# Side-chain swaps in a minibinder against peptide deformylase

The starting design is a helical minibinder of 92 residues, set against bacterial peptide deformylase, the enzyme that removes the formyl group from newly made proteins.

Target sequence: MTLLEIKKYGCPVLRRKAAPVTAFDEDLRTLVEDMFETMYEAEGVGLAGPQVGVLRRVIVLDLGAHDPNFQPIALINPEVVSVEGEIEGEEGCLSFPGLTGDVKRPSKARVCGFDVEGKPVEIETSEMGARAALHEIDHLDGVLFIDRVSALKRHLMRGALRKLQKEGEKQSQAKKVAEPKPVNSKP

Starting binder: MIELSEEDSEKEIARKLRIYFRDFYRRKFSEPVIIGFYAKRLLFGLYKQQRDLELVREYIRELENASSPEEFEAALNRIRRELNEALRRAAQ

Predicted structure:
Amino acid sequence: MTLLEIKKYGCPVLRRKAAPVTAFDEDLRTLVEDMFETMYEAEGVGLAGPQVGVLRRVIVLDLGAHDPNFQPIALINPEVVSVEGEIEGEEGCLSFPGLTGDVKRPSKARVCGFDVEGKPVEIETSEMGARAALHEIDHLDGVLFIDRVSALKRHLMRGALRKLQKEGEKQSQAKKVAEPKPVNSKP
Amino acid sequence: MIELSEEDSEKEIARKLRIYFRDFYRRKFSEPVIIGFYAKRLLFGLYKQQRDLELVREYIRELENASSPEEFEAALNRIRRELNEALRRAAQ
Repeated sequence: MTLLEIKKYGCPVLRRKAAPVTAFDEDLRTLVEDMFETMYEAEGVGLAGPQVGVLRRVIVLDLGAHDPNFQPIALINPEVVSVEGEIEGEEGCLSFPGLTGDVKRPSKARVCGFDVEGKPVEIETSEMGARAALHEIDHLDGVLFIDRVSALKRHLMRGALRKLQKEGEKQSQAKKVAEPKPVNSKP
Repeated sequence: MIELSEEDSEKEIARKLRIYFRDFYRRKFSEPVIIGFYAKRLLFGLYKQQRDLELVREYIRELENASSPEEFEAALNRIRRELNEALRRAAQ
């Protein structure tokens, strides 16, 4: 069991598109386990592969702090099947510590993908669940929640964003010796 | 096997539960660990609401005694119902 480093805004990996998972193996299971552990330690409700330096299409979600009936879920190669409605709400992100902003999202989403064993799964989720799922899927395409706040709000955040970007760039440089890799383990 | 102490901080209890149930469920049922994370979340949630380690230990014993994924899930459902009741009482 390993706590993974959460990449902060400014780290280039957050802007790259993640590649599909093609092997449903023990390395994938280990990654998903480590992502859940990392998410829980940071007290988050969602986490995506790029946020831990892994450019694979893997997300994990657990909104149990808000709904005790929400079961934790891992989605591999997730895709949005359909969306409906619209709701504005506050979003934060583990890659943007101390920063939040209002984002408009669909109020309901159907998302398909695979579990860690490669079995097809489909979920339908609404409100905070839809927000969280769509937020994490955005990460797989290098899209960050600050891209979806209003231009005025993003302008007002620019000082905080620049500070975070500087810290994330330092983090990226400190990790050069152990570069993030695809989900497959070393030979 | 898990050792919870009245002297443990909330963070330590959460960590012990997380580690225990991740390893326990994988070893016992050869299934993905996600159900173990659910068990930890429910037990820790219940602990936070009731501050009763003996109750948590009783539920852990039920989970340990489950002989199938179905029995394990049934025990989780009992924990979930008790947590929901505790949350409902706290909201009143």

All structures and binding effects described here come from computation, and none has been measured.

On the binder's first helix, Arg18 and Arg26 form salt bridges with target Glu33, Glu37 and Glu41. On its second, Ile34 and Phe37 rest on target Phe36, Tyr38 lies against target Gln71 and Pro72, and Arg41 pairs with target Asp62. The loop between these helices meets target Val116 and Glu117, and the fourth helix reaches target Pro68 and Asn69.

Each step alters the parent, meaning the best design so far. Swapped residues always belong to the binder.

## 1. Position 37

The swap is tyrosine in place of Phe37, a second-helix residue packed against target Phe36 and Tyr40. I'd call it a predicted winner for binding the target, and it becomes the parent.

The ring keeps its partners, adds target Pro72 and hydrogen-bonds to target Glu37. Binder Arg41 also gains backbone hydrogen bonds. A hydroxyl plausibly suits this spot, where aromatic surface borders an acid.

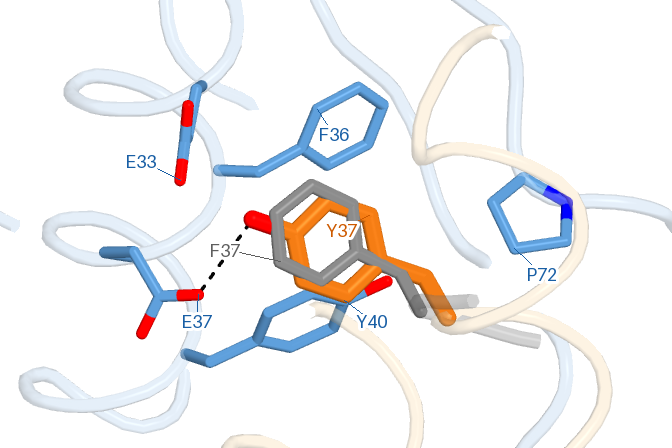
Tyrosine in place of Phe37 near target Phe36, Glu37, Tyr40 and Pro72, with the old side chain gray, the new one orange and target residues blue. The close-ups each come from a single predicted structure, whose polar contacts are dashed; the text goes by what most predictions agree on, which may be fewer bonds.

## 2. Positions 36 and 45

This step puts glutamine in place of Gly36 and serine in place of Gly45. Neither glycine, both in the second helix, has a steady target contact. After these swaps, the binder is expected to show a large loss in affinity relative to the parent.

The variant cannot be placed on the target with confidence. Added side chains may crowd tight spaces, but the contacts offer no explanation.

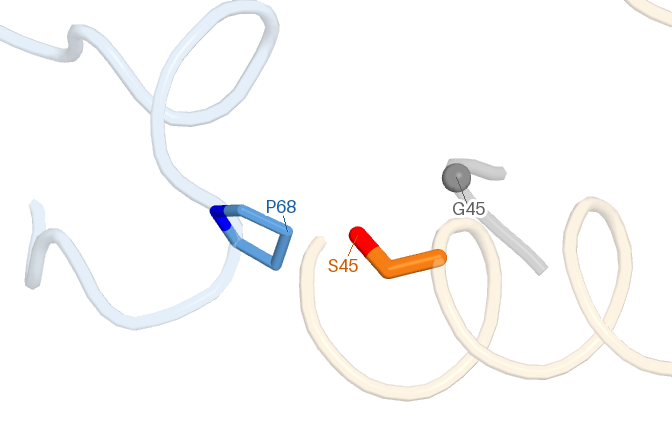
Serine in place of Gly45, with target Pro68.

## 3. Positions 38 and 40

Next come arginine in place of Tyr38 and tyrosine in place of Lys40. The old tyrosine lies on target Gln71 and Pro72 and hydrogen-bonds to the target's Pro68 backbone; the lysine only grazes target Tyr40. Consider this pair, which is predicted to improve binding greatly and becomes the parent.

Arg38 keeps the packing and bonds to the target's Pro72 backbone instead, while binder Tyr40 settles against target Tyr40. Binder Arg41 gives up several backbone bonds. The aromatic pairing and a positive charge near an acidic surface could both help, though their shares are unknown.

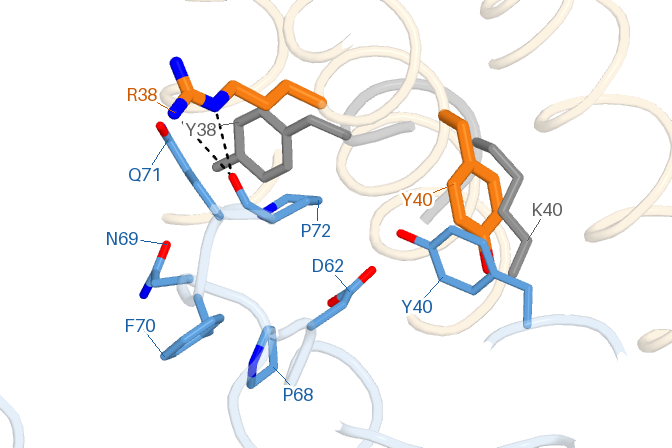
Arginine in place of Tyr38 and tyrosine in place of Lys40, with target Tyr40, Pro68, Gln71 and Pro72.

## 4. Positions 37, 59 and 84

The swaps are phenylalanine in place of Tyr37, arginine in place of Tyr59 and isoleucine in place of Asn84. Tyr37 hydrogen-bonds to target Glu37 and Asn84 to target Asn69, while Tyr59, in the third helix, has no regular partner. In this variant, modelled recognition of the target is about equal to that of the parent, which stays.

Both hydrogen bonds go, and Ile84 packs on target Pro68. Either new packing offsets the losses, or those bonds matter little in this setting.

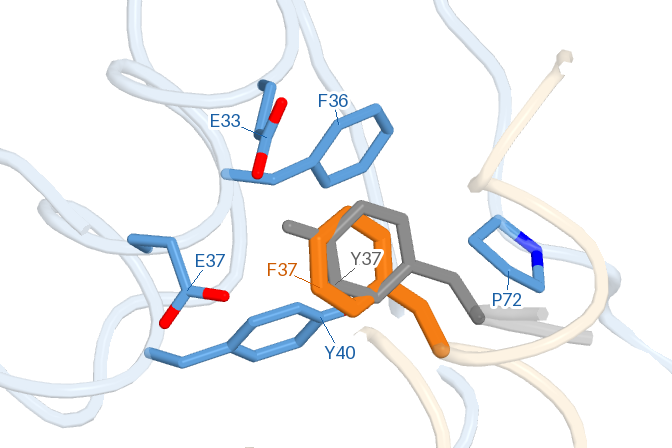
Phenylalanine in place of Tyr37, with target Phe36, Glu37, Tyr40 and Pro72.

## 5. Positions 22 and 26

The first helix receives phenylalanine in place of Arg22 and glutamate in place of Arg26. Both arginines form salt bridges with target Glu33, and Arg22 also pairs with target Glu37. As a result of the swaps, predicted affinity decreases sharply.

Phe22 touches target Met1 and Glu33 but cannot pair with a charge, and Glu26 sets one acid beside another at target Glu33. Lost attraction and added repulsion are the likely causes.

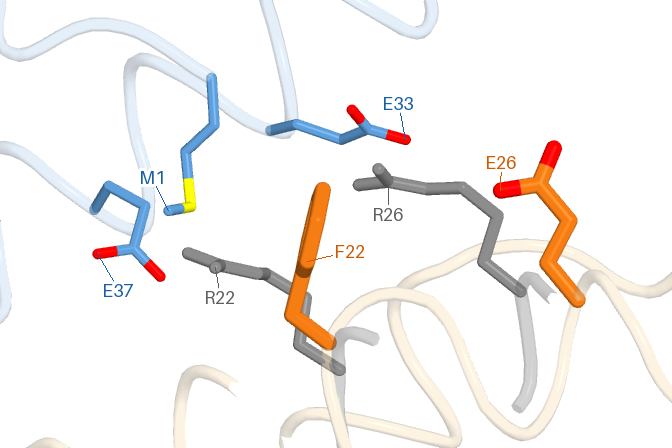
Phenylalanine in place of Arg22 and glutamate in place of Arg26, with target Met1, Glu33 and Glu37.

## 6. Positions 22 and 87

Here the swaps are glutamine in place of Arg22, which bridges target Glu33 and Glu37, and alanine in place of Leu87, which rests on target Pro68. I'd call the pair a predicted loser for binding the target.

Gln22 hardly reaches target Glu33, Ala87 loses its contact, and binder Arg18 no longer pairs with target Glu41. Reduced charge pairing and reduced nonpolar cover may both contribute.

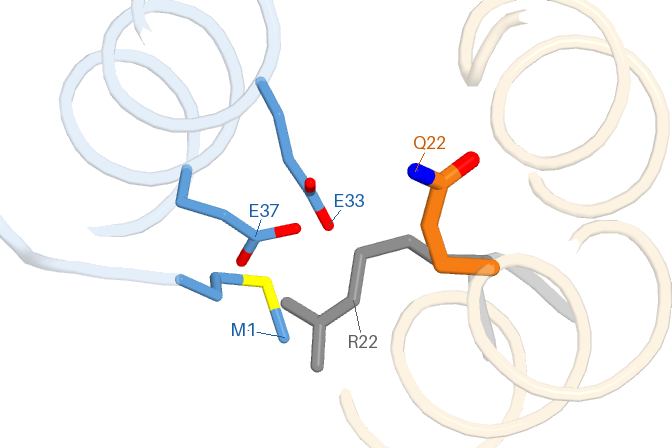
Glutamine in place of Arg22, with target Met1, Glu33 and Glu37.

## 7. Positions 18 and 41

This step tries leucine in place of Arg18 and tyrosine in place of Arg41. Arg18 pairs with target Glu37 and Glu41, and Arg41 with target Asp62. After these swaps, the binder is expected to show far lower affinity than the parent.

No reliable binding arrangement emerges. Removing positive charge from separate acidic sites probably leaves the binder poorly anchored.

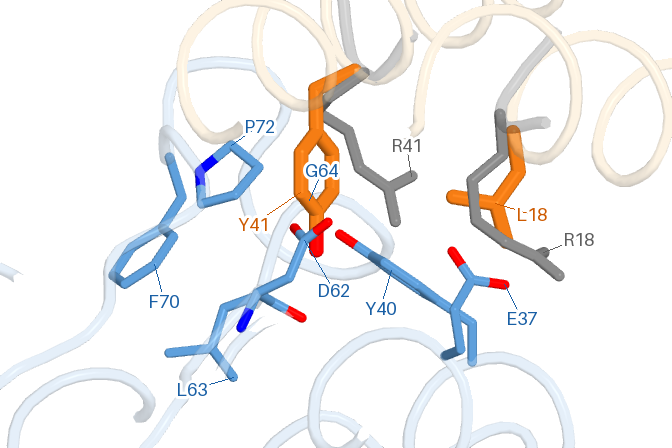
Leucine in place of Arg18 and tyrosine in place of Arg41, overlaid on the parent's pose near target Glu37, Tyr40 and Asp62.

## 8. Positions 26 and 38

Glutamine goes in place of both Arg26, the partner of target Glu33, and Arg38, which lies along target Gln71 and Pro72. Consider this pair, which is predicted to worsen binding greatly.

Gln26 only brushes target Glu33. Gln38 hydrogen-bonds to target Gln71, but the binder shifts, and its Lys11 loses a salt bridge to target Glu43. Neutral amides seem poor substitutes for this pair of charges.

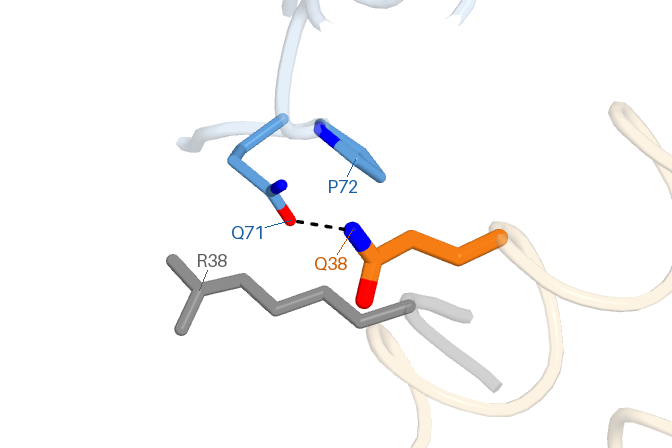
Glutamine in place of Arg38, with target Gln71 and Pro72.

## 9. Positions 38 and 41

The swaps are lysine in place of Arg38, which bonds to the target's Pro72 backbone, and glutamate in place of Arg41, which pairs with target Asp62. In this variant, modelled recognition of the target is poorer than in the parent.

Lys38 still packs on target Gln71 and Pro72 but lacks the hydrogen bond. Glu41 brings negative charge up to target Asp62, a plausible cost, although the swaps are not tested separately.

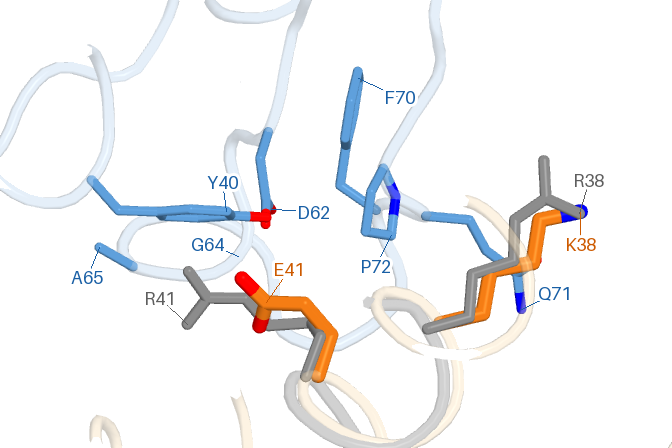
Lysine in place of Arg38 and glutamate in place of Arg41, with target Asp62, Gln71 and Pro72.

## 10. Positions 18 and 34

This step puts glutamine in place of Arg18, the partner of target Glu37 and Glu41, and tyrosine in place of Ile34, which nestles against target Phe36, Pro72 and Ile73. As a result, computed affinity decreases steeply.

The complex has no dependable pose. Glutamine cannot form the salt bridges, and tyrosine may be too bulky for the space at 34.

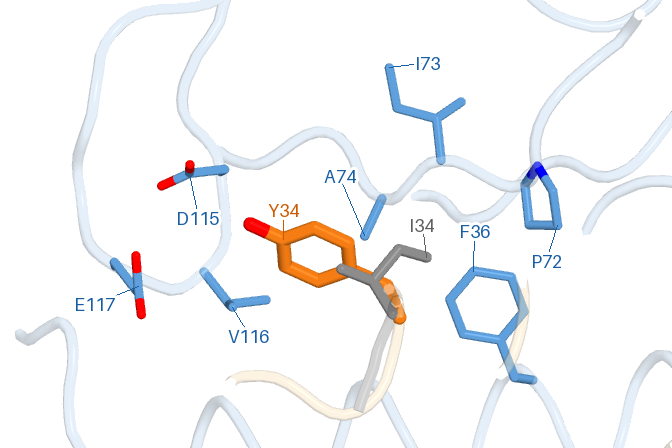
Tyrosine in place of Ile34, overlaid on the parent's pose near target Phe36, Pro72 and Ile73.

## 11. Positions 22, 31 and 80

The swaps are asparagine in place of Arg22, tyrosine in place of Glu31 and aspartate in place of Arg80. Arg22 bridges target Glu33 and Glu37, the loop residue Glu31 sits near the like-charged target Glu117, and Arg80 skims target Gln71. I'd call the set a heavy loser for predicted binding.

Asn22 touches only target Met1, and the other new residues find no steady partner. Any relief of repulsion at 31 is apparently outweighed, perhaps by the lost salt bridges.

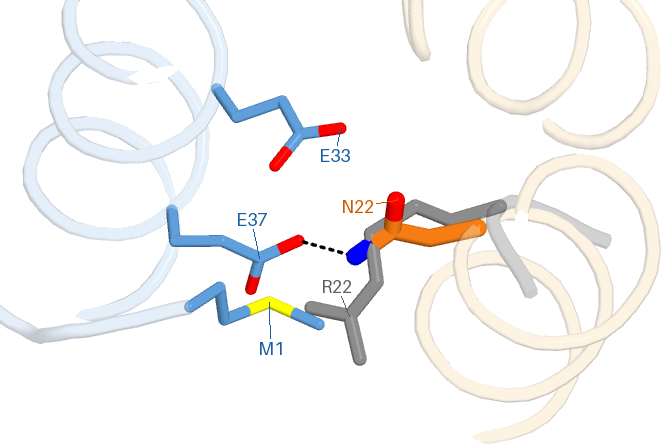
Asparagine in place of Arg22, with target Met1, Glu33 and Glu37.

## 12. Positions 34 and 35

Next are glutamate in place of Ile34, which packs on target Phe36, Pro72 and Ile73, and glutamine in place of Ile35, which has no lasting contact. After these swaps, the binder is expected to show a large gain in affinity, and it becomes the parent.

Glu34 preserves the packing and adds a hydrogen bond to the target's Ala74 backbone, while Gln35 just grazes target Gln71. Binder Arg38 loses its backbone bond, which therefore seems dispensable. Glutamate likely fits because its carbon stem covers nonpolar surface while its tip accepts a hydrogen bond, though Gln35 may share the credit.

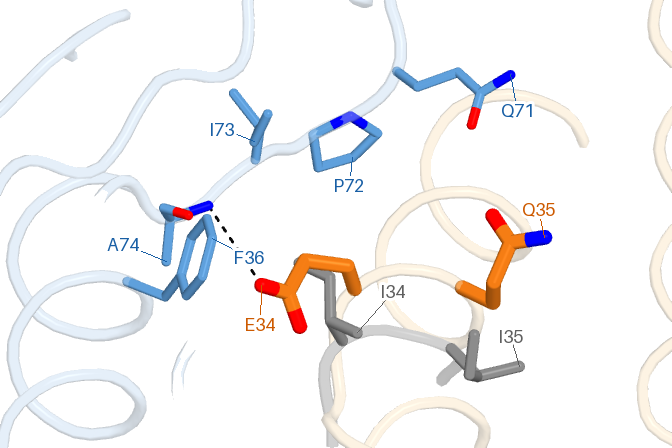
Glutamate in place of Ile34 and glutamine in place of Ile35, with target Phe36, Gln71, Pro72, Ile73 and Ala74.

## 13. Positions 32, 40 and 84

This step tries valine in place of Pro32, arginine in place of Tyr40 and aspartate in place of Asn84. The proline rests on target Val116 and Glu117, the tyrosine on target Tyr40, and the asparagine bonds to target Asn69. Consider this trio, which is predicted to worsen binding severely.

The binder's placement becomes uncertain. A looser loop, the lost aromatic pairing or the added acid could each be responsible.

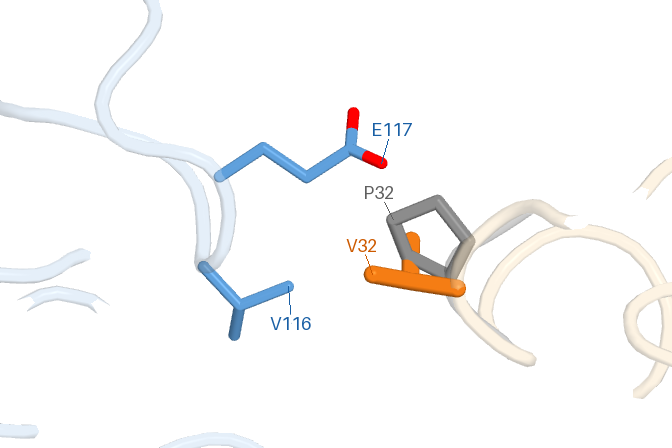
Valine in place of Pro32, overlaid on the parent's pose near target Val116 and Glu117.

## 14. Positions 24, 30 and 59

The swaps are leucine in place of Phe24, glycine in place of Ser30 and arginine in place of Tyr59. Only the loop residue Ser30 touches the target, faintly, at Glu117. In this variant, modelled recognition of the target is improved, making it the new parent.

None of the new residues makes steady contact. Binder Arg22 shifts toward a salt bridge with target Glu33, and binder Glu31 packs on target Arg29. The loop may settle differently, but the contacts do not clearly explain the gain.

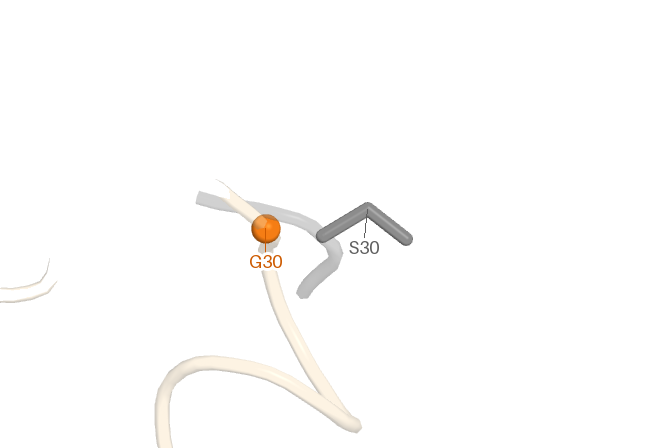
Glycine in place of Ser30, with no target residue close enough to draw.

## 15. Positions 35 and 83

Here we have glutamate in place of Gln35, which brushes target Gln71, and tryptophan in place of Leu83, which sits on target Pro68. As a result, predicted affinity decreases sharply.

Glu35 has no steady partner, while Trp83 touches target Ala65 as well as Pro68. Extra bulk or extra negative charge might be costly, but the contacts leave the drop unexplained.

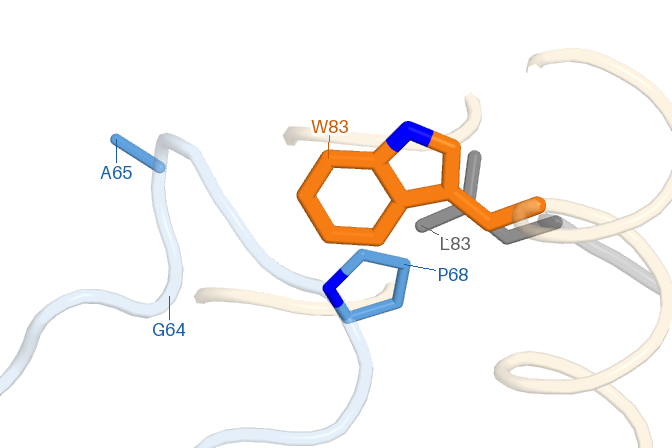
Tryptophan in place of Leu83, with target Gly64, Ala65 and Pro68.

## 16. Positions 26 and 41

The swaps are asparagine in place of Arg26 and histidine in place of Arg41, whose salt-bridge partners are target Glu33 and Asp62 respectively. I'd call this pair a loser by a wide margin for predicted binding.

Asn26 falls out of contact. His41 hydrogen-bonds to target Asp62 but forms no salt bridge. Shorter, largely neutral side chains probably cannot match arginine's reach and charge.

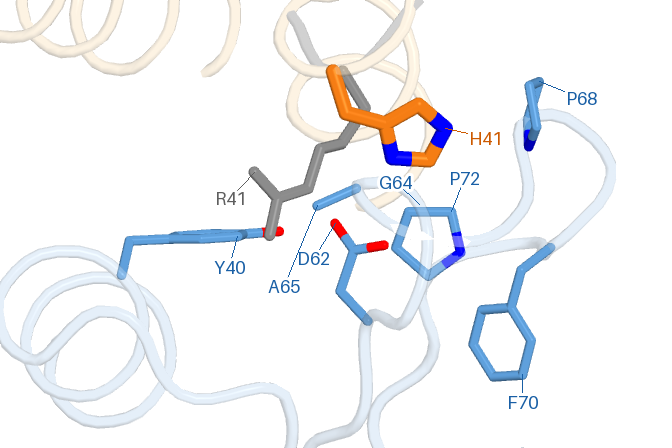
Histidine in place of Arg41, with target Tyr40, Asp62, Gly64 and Pro72.

## 17. Positions 22 and 38

This step puts histidine in place of Arg22, which pairs with target Glu33 and Glu37, and glutamate in place of Arg38, which lies on target Gln71 and Pro72. After these swaps, the binder is expected to show a large loss in affinity relative to the parent.

His22 offers a hydrogen bond to target Glu33 instead of salt bridges, Glu38 keeps the packing, and binder Tyr37 loses its bond to target Glu37. Reduced positive charge against an acidic face is the likely cause.

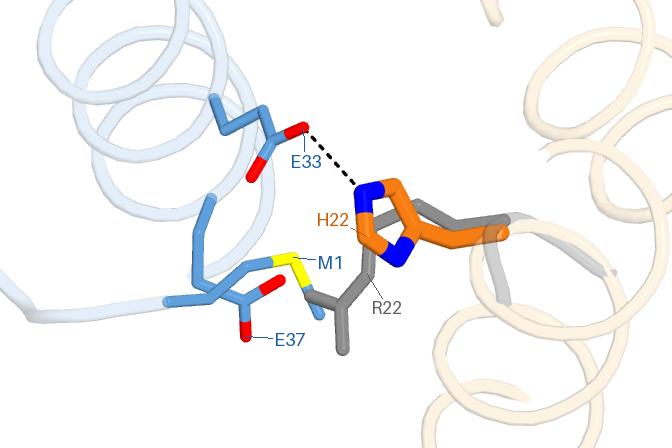
Histidine in place of Arg22, with target Met1, Glu33 and Glu37.

## What this target wants from a binder

The best design comes from step 14 and carries the swaps of steps 1, 3, 12 and 14. It is predicted to bind far better than the start, with a confidently modelled interface.

Final binder: MIELSEEDSEKEIARKLRIYFRDLYRRKFGEPVEQGYRAYRLLFGLYKQQRDLELVRERIRELENASSPEEFEAALNRIRRELNEALRRAAQ

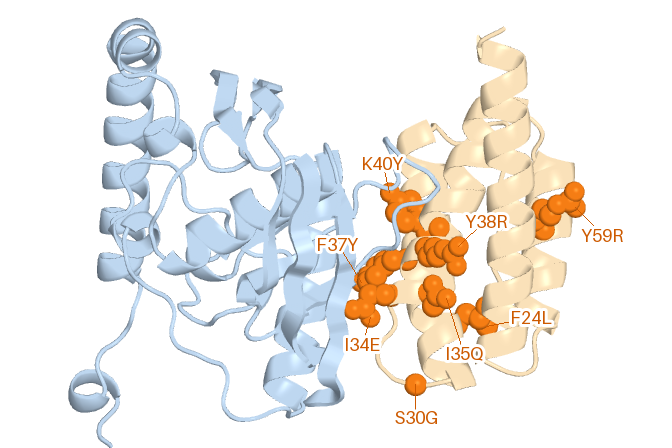
The final complex, with the target pale blue, the binder pale orange and side chains that differ from the start as orange spheres.

The predictions favor long, positively charged side chains facing the target's acids. Binder Arg15, Arg18, Arg22 and Arg26 line up along target Glu33, Glu37 and Glu41, and binder Arg41 pairs with target Asp62. Every variant that replaces Arg18, Arg22, Arg26, Arg38 or Arg41 fares worse, although each carries more than one swap.

At the center, they favor aromatic rings at binder positions 37 and 40, against target Phe36 and Tyr40, with tyrosine at 37 preferred but apparently not essential. Position 34 suits glutamate, which packs while reaching the target's Ala74 backbone, and position 38 suits arginine laid across target Gln71 and Pro72. At the edge, binder Leu42, Leu83 and Leu87 supply moderately sized nonpolar cover for target Pro68.

The predictions argue against neutralizing the interface arginines or placing acids opposite target Glu33 and Asp62. More tentatively, they discourage large rings at binder positions 34 and 83, and replacing binder Pro32, Gly36 or Gly45.